# Side-chain replacements in a nanobody against MbtB

The target was phenyloxazoline synthase MbtB from Actinomycetes.

Target sequence: MDKSPNPTEQDLRETLAPLLGIDPAEIDPDANLVVLGLSSLEIMRLISRWRKSGVPAQFDALVAAPTLNGWIAHFAAVTGAPAVESGTGR

Starting nanobody, numbered sequentially along the chain: EVQLVESGGGLVQPGGSLTLSCAASGFTFSIFLMAWYRQAPGKKRELVAGIFDDGSLVYMDSVKGRFTISRDNAKNSVYLQMNSLRAEDTAVYYCAALDSSDYFYDYWGQGTLVTVSS

Structure prediction before any mutation:
Amino acid sequence: MDKSPNPTEQDLRETLAPLLGIDPAEIDPDANLVVLGLSSLEIMRLISRWRKSGVPAQFDALVAAPTLNGWIAHFAAVTGAPAVESGTGR
Amino acid sequence: EVQLVESGGGLVQPGGSLTLSCAASGFTFSIFLMAWYRQAPGKKRELVAGIFDDGSLVYMDSVKGRFTISRDNAKNSVYLQMNSLRAEDTAVYYCAALDSSDYFYDYWGQGTLVTVSS
């Protein structure tokens, strides 16, 4: 964990909740974040932040699987860290 | 005061080419994410291409292979080379500068119209 720059599911929930206008705990980890209201502007800004912290997130991959679980998997793929999928049973 | 000024729009036939330019001032250009967005009549403004401060690129799928975004930090400018233009590319094109800070502040130009018509 200290060696992974990847956002955790909780990090993502805390970052996305104010953008979506909902409680962090209420984001379904398989819900489509774009359908929930996340804009391309917000995604581009998040990518810029993540790249500065060592996570070279790719816009195409994020919009292809726009869910918490999909983004966690993408971060693992681009950083070589093992994916820790959250909420897969829920 | 932040300013983004687009230029290079116009009327072009399908298959033609245009180069859009955006001149920026009033902020530290080299550390901003720069992007081109477009808005067709009756549609929401959508991302076309982006270029991050580290040089990484983003393109929407419909423009890949036809459009090229670039930046020149010495001239505080970002460019969009548009080739193989189609009627679907008709829109007002906007230059945007995106700050990655927690305040989600972004700057927009006034737009330049691109019309692709046979």

All structures and effects on binding were a prediction model's best guesses, and none was measured.

## 1. Y59L and S100N

In silico, the affinity of the Y59L/S100N design was on par with the starting nanobody. Binder position 59 only grazed target Asp60 with either side chain. In CDR3, Ser100 had rested against target Ser48 and hydrogen-bonded to Lys52, whereas asparagine merely brushed them. The binder's Tyr105 also lost its backbone hydrogen bond to target Arg45. These losses carried no evident net cost, and the starting nanobody remained the working design.

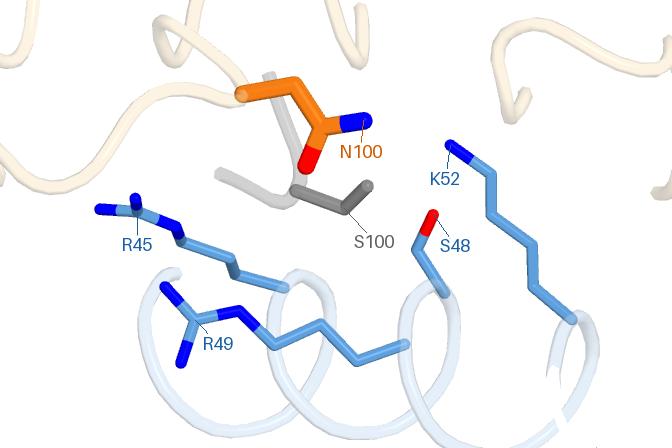
S100N near target Arg45, Ser48, Arg49 and Lys52, with the old side chain gray, the new one orange and target residues blue. In every panel, a dashed line is a polar contact in that particular model; only those that persist from model to model count as bonds in the text.

## 2. D102R

Adding D102R was predicted to make little difference to binding. Asp102 in CDR3 had no stable partner, and arginine only skimmed target Arg45. A salt bridge appeared between binder Asp53 and target Lys52, but the replacement was not kept.

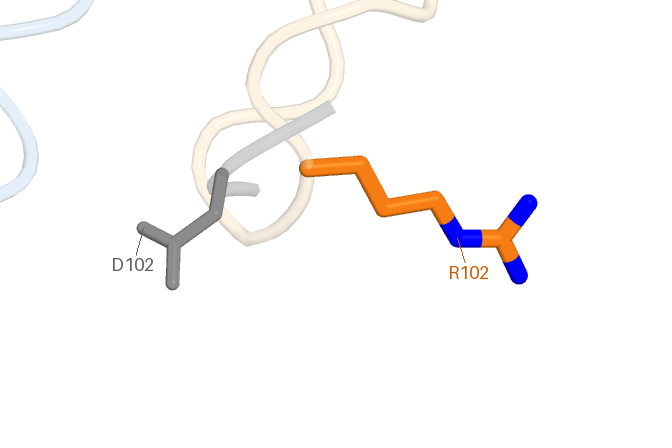
D102R, with the old binder laid onto the new pose and no target residue close enough to draw.

## 3. Y103P

Checked in silico, Y103P looked like a wash. Tyr103 in CDR3 had made glancing contact with target Arg45, while proline found no lasting partner, and the backbone bond from binder Tyr105 to Arg45 disappeared. The aromatic ring seemed dispensable, and the working design stayed unchanged.

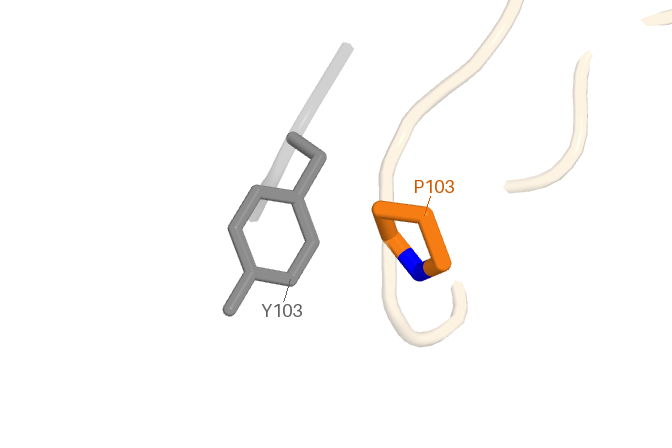
Y103P, with the old binder overlaid on the new pose and no target residue within drawing range.

## 4. F52E and V58G

F52E with V58G was predicted to reduce affinity sharply compared with the working design. In CDR2, Phe52 had covered target Met44, Ile47 and Ser48, while Val58 lay against target Met44 and Phe59. The new design could not be placed reliably and was dropped. A charge beside this largely nonpolar patch and the loss of valine's side chain could each have hurt.

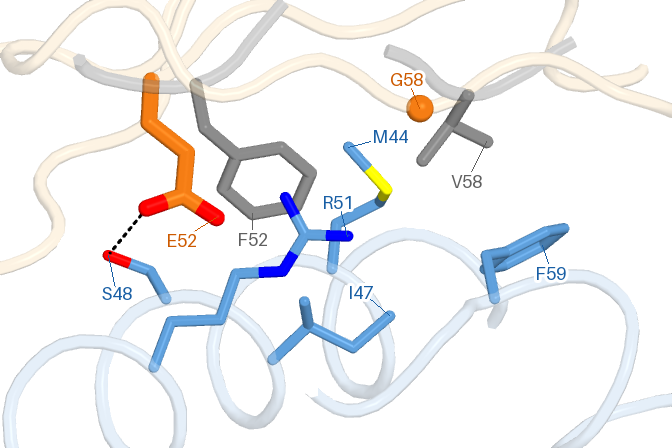
F52E and V58G with target Met44, Ile47, Ser48, Arg51 and Phe59.

## 5. D99W and S100Y

The modelled effect of D99W with S100Y was reduced target engagement. Binder Asp99 had scarcely reached target Arg45, while Ser100 contacted target Ser48 and Lys52. The new binding geometry was too uncertain to interpret. Two adjacent aromatics may have crowded CDR3, though neither could be blamed individually, and both were discarded.

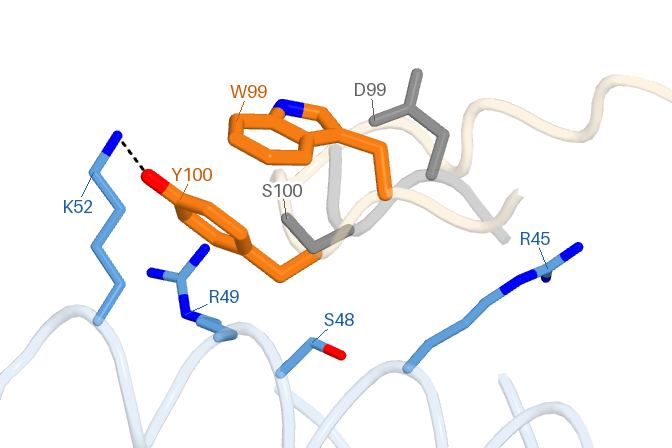
D99W and S100Y with target Arg45, Ser48, Arg49 and Lys52.

## 6. F52S

With F52S, binding was expected to decrease relative to the working design. No dependable arrangement of the complex emerged. Serine was probably too small and polar to replace the ring's contacts with target Met44, Ile47 and Ser48, so the binder kept Phe52.

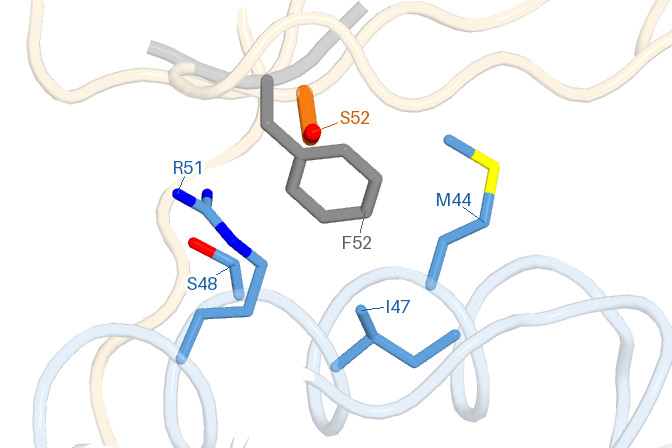
F52S with target Met44, Ile47, Ser48 and Arg51.

## 7. L98I

In silico, the L98I design's affinity improved over the working design. Leu98 in CDR3 had contacted only target Leu41, whereas isoleucine also reached Met44 and Arg45. Elsewhere, binder Leu33 settled against target Ser48, binder Ser100 hydrogen-bonded to that serine, and binder Asp106 met target Leu41. Isoleucine branches closer to the backbone, which apparently suited this helical surface. L98I was carried forward.

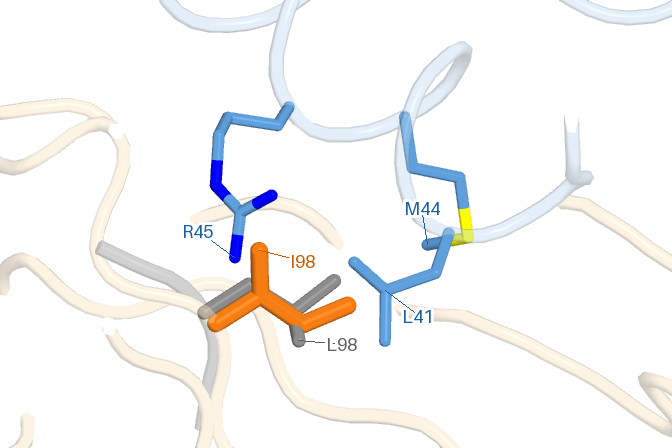
L98I with target Leu41, Met44 and Arg45.

## 8. L33I

Adding L33I was predicted to make binding tighter. This CDR1 position lay against target Met44 and Ser48 both before and after, so its own contacts did not explain the gain. The binder's framework Tyr37 newly reached Met44, hinting at a closer fit around that methionine. L33I joined the working design.

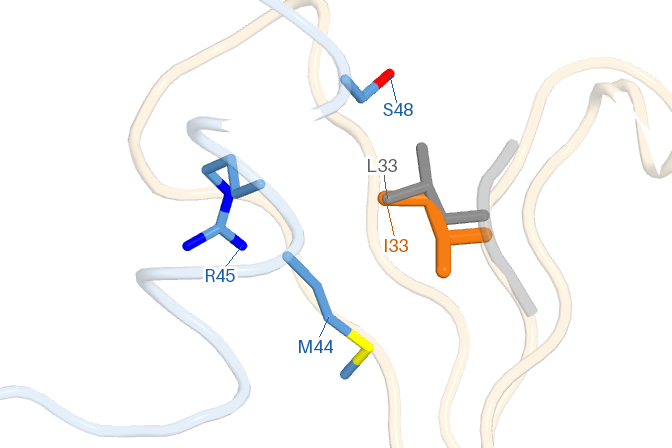
L33I with target Met44, Arg45 and Ser48.

## 9. S101D

Checked in silico, S101D looked neutral. Ser101 in CDR3 had only brushed target Arg49. Aspartate made a backbone hydrogen bond to that arginine and a salt bridge with target Lys52. The cost of pulling water away from the charges may have offset these bonds, and the replacement was not kept.

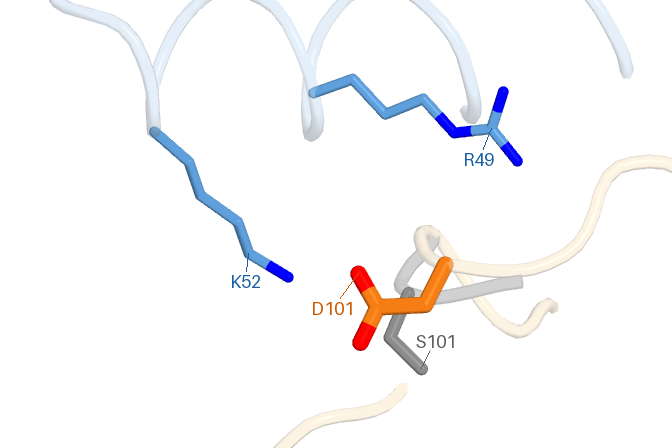
S101D with target Arg49 and Lys52.

## 10. F52Y and D99L

Compared with the working design, F52Y with D99L was predicted to reduce affinity greatly. Binder Tyr52 kept the phenylalanine's contacts, reached target Arg51 and hydrogen-bonded to the backbone of target Met44. Binder position 99 retained the backbone bond it had by then formed with target Arg45, while binder Tyr37 lost touch with Met44. These contacts did not account for so large a drop, and neither replacement was isolated or kept.

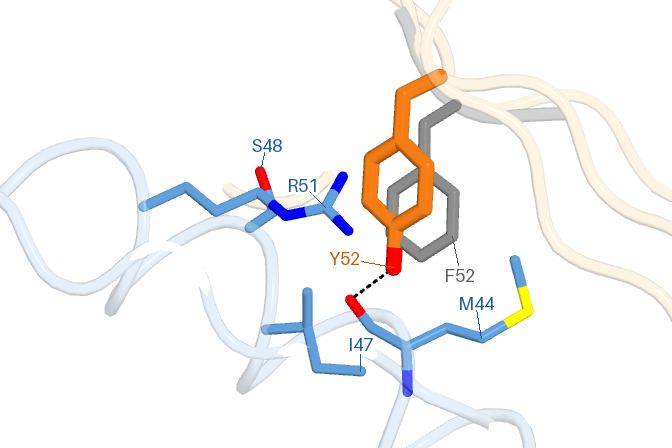
F52Y with target Met44, Ile47, Ser48 and Arg51.

## 11. I33W

The computed effect of I33W was a steep fall in target engagement. Binder Ile33 had fitted against target Met44 and Ser48, but with tryptophan the model could not settle on a binding mode. The indole was probably too bulky for that space, and isoleucine stayed.

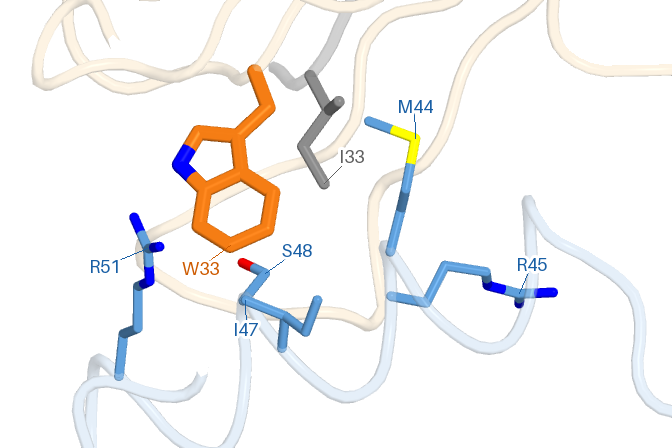
I33W with target Met44, Arg45, Ile47, Ser48 and Arg51.

## 12. D99N and Y103P

With D99N and Y103P together, binding was expected to increase. Binder Asn99 preserved the backbone bond to target Arg45, and Pro103 nestled against that arginine, which tyrosine had hardly reached. Binder Asp106 lost its contact with target Leu41. Proline may have steadied CDR3, but it had been neutral in design 3, so the gain could have depended on Asn99, the pairing or the intervening isoleucines. Both replacements were carried forward.

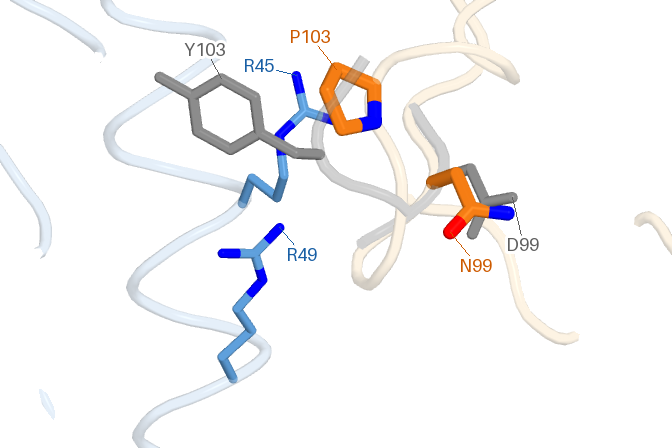
D99N and Y103P with target Arg45 and Arg49, the old binder laid onto the new pose.

## 13. S56G

In silico, the S56G design's affinity was about level with the working design. Glycine gave up the hydrogen bond from Ser56 in CDR2 to target Arg51. Binder Phe52 gained contact with Arg51, and binder Met60 with target Phe59, perhaps in compensation. Ser56 was retained.

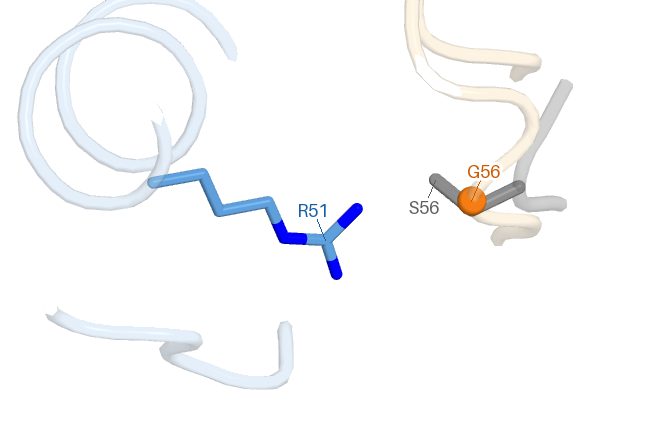
S56G with target Arg51.

## 14. D106W

Adding D106W was predicted to make binding weaker. Asp106 in CDR3 had formed a salt bridge with target Arg45, whereas tryptophan held no consistent contact. Binder Ile33 reached Arg45, but binder Asn99 and Ser100 lost their backbone bonds to target Arg45 and Arg49, respectively, and binder Tyr37 parted from target Met44. The aspartate may have helped position the whole loop, and it was kept.

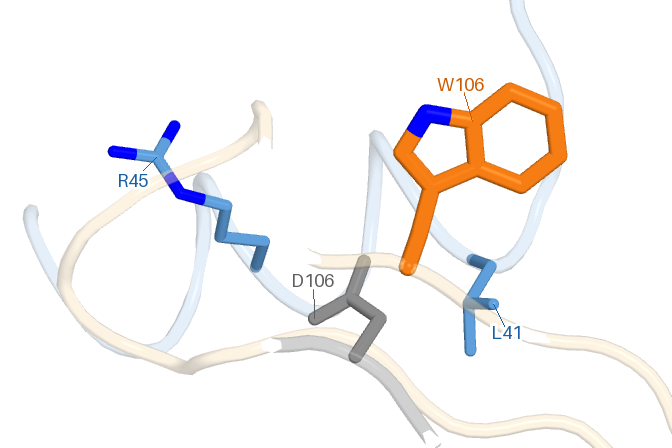
D106W with target Leu41 and Arg45.

## 15. F52L

Checked in silico, F52L looked like an even trade. Leucine kept the contacts with target Ile47 and Ser48 but lost Met44, while binder Asp53 gained a hydrogen bond to Ser48. Set beside F52S, this suggested that nonpolar bulk mattered more here than aromaticity. The working design did not change.

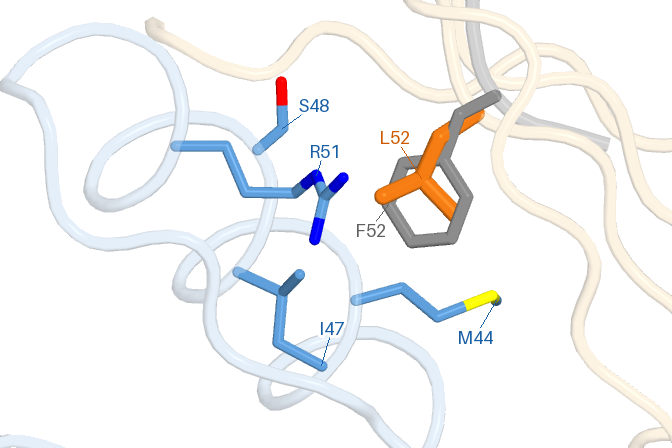
F52L with target Met44, Ile47, Ser48 and Arg51.

## 16. I98L

I98L was predicted to reduce affinity substantially compared with the working design. The restored leucine touched target Leu41 but no longer Arg45, and binder Tyr37 lost its hydrogen bond to the Leu41 backbone. This reversal supported the inference from design 7 that side-chain shape mattered here, and Ile98 stayed.

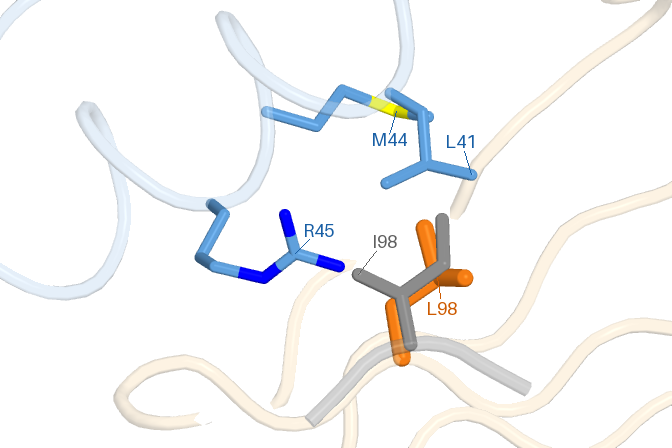
I98L with target Leu41, Met44 and Arg45.

## The final design and what the target favored

Design 12 was the best overall. It carried L33I, L98I, D99N and Y103P, had a confidently modelled interface, and was predicted to bind far better than the starting nanobody.

Final sequence: EVQLVESGGGLVQPGGSLTLSCAASGFTFSIFIMAWYRQAPGKKRELVAGIFDDGSLVYMDSVKGRFTISRDNAKNSVYLQMNSLRAEDTAVYYCAAINSSDPFYDYWGQGTLVTVSS

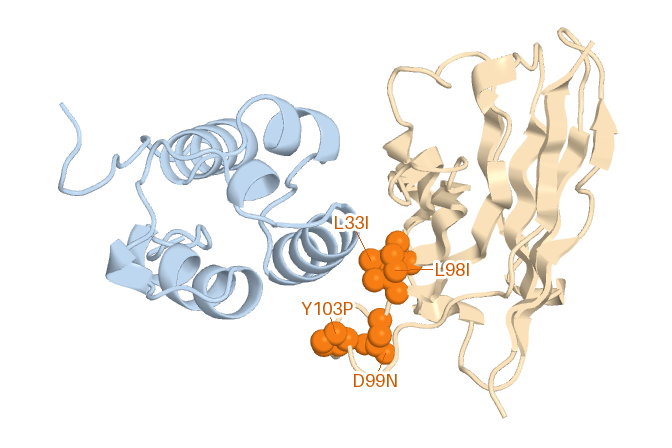
The final complex, with the target pale blue, the binder pale orange and side chains that differ from the start as orange spheres.

The predictions favored a closely fitted nonpolar surface over the target's helical Leu41, Met44, Ile47 and Phe59. On the binder, that meant isoleucine rather than leucine at 33 and 98, and phenylalanine or leucine at 52. Val58 and the framework's Tyr37, Leu47 and Trp108 completed this surface, although none was varied alone.

Around that patch, the target's basic residues were met by polar and acidic partners. Target Arg45 engaged the binder's Asp106, Pro103 and Asn99 backbone, with the last two favored as a pair. Binder Asp53 and Asp54 paired with target Lys52 and Arg51, respectively, yet an extra salt bridge from binder position 101 brought no predicted benefit.

The predictions argued against tryptophan at binder positions 33 or 106 and serine at 52, as well as the pairs F52E/V58G, F52Y/D99L and D99W/S100Y. Overall, they favored refining the shape of existing nonpolar contacts over adding bulk.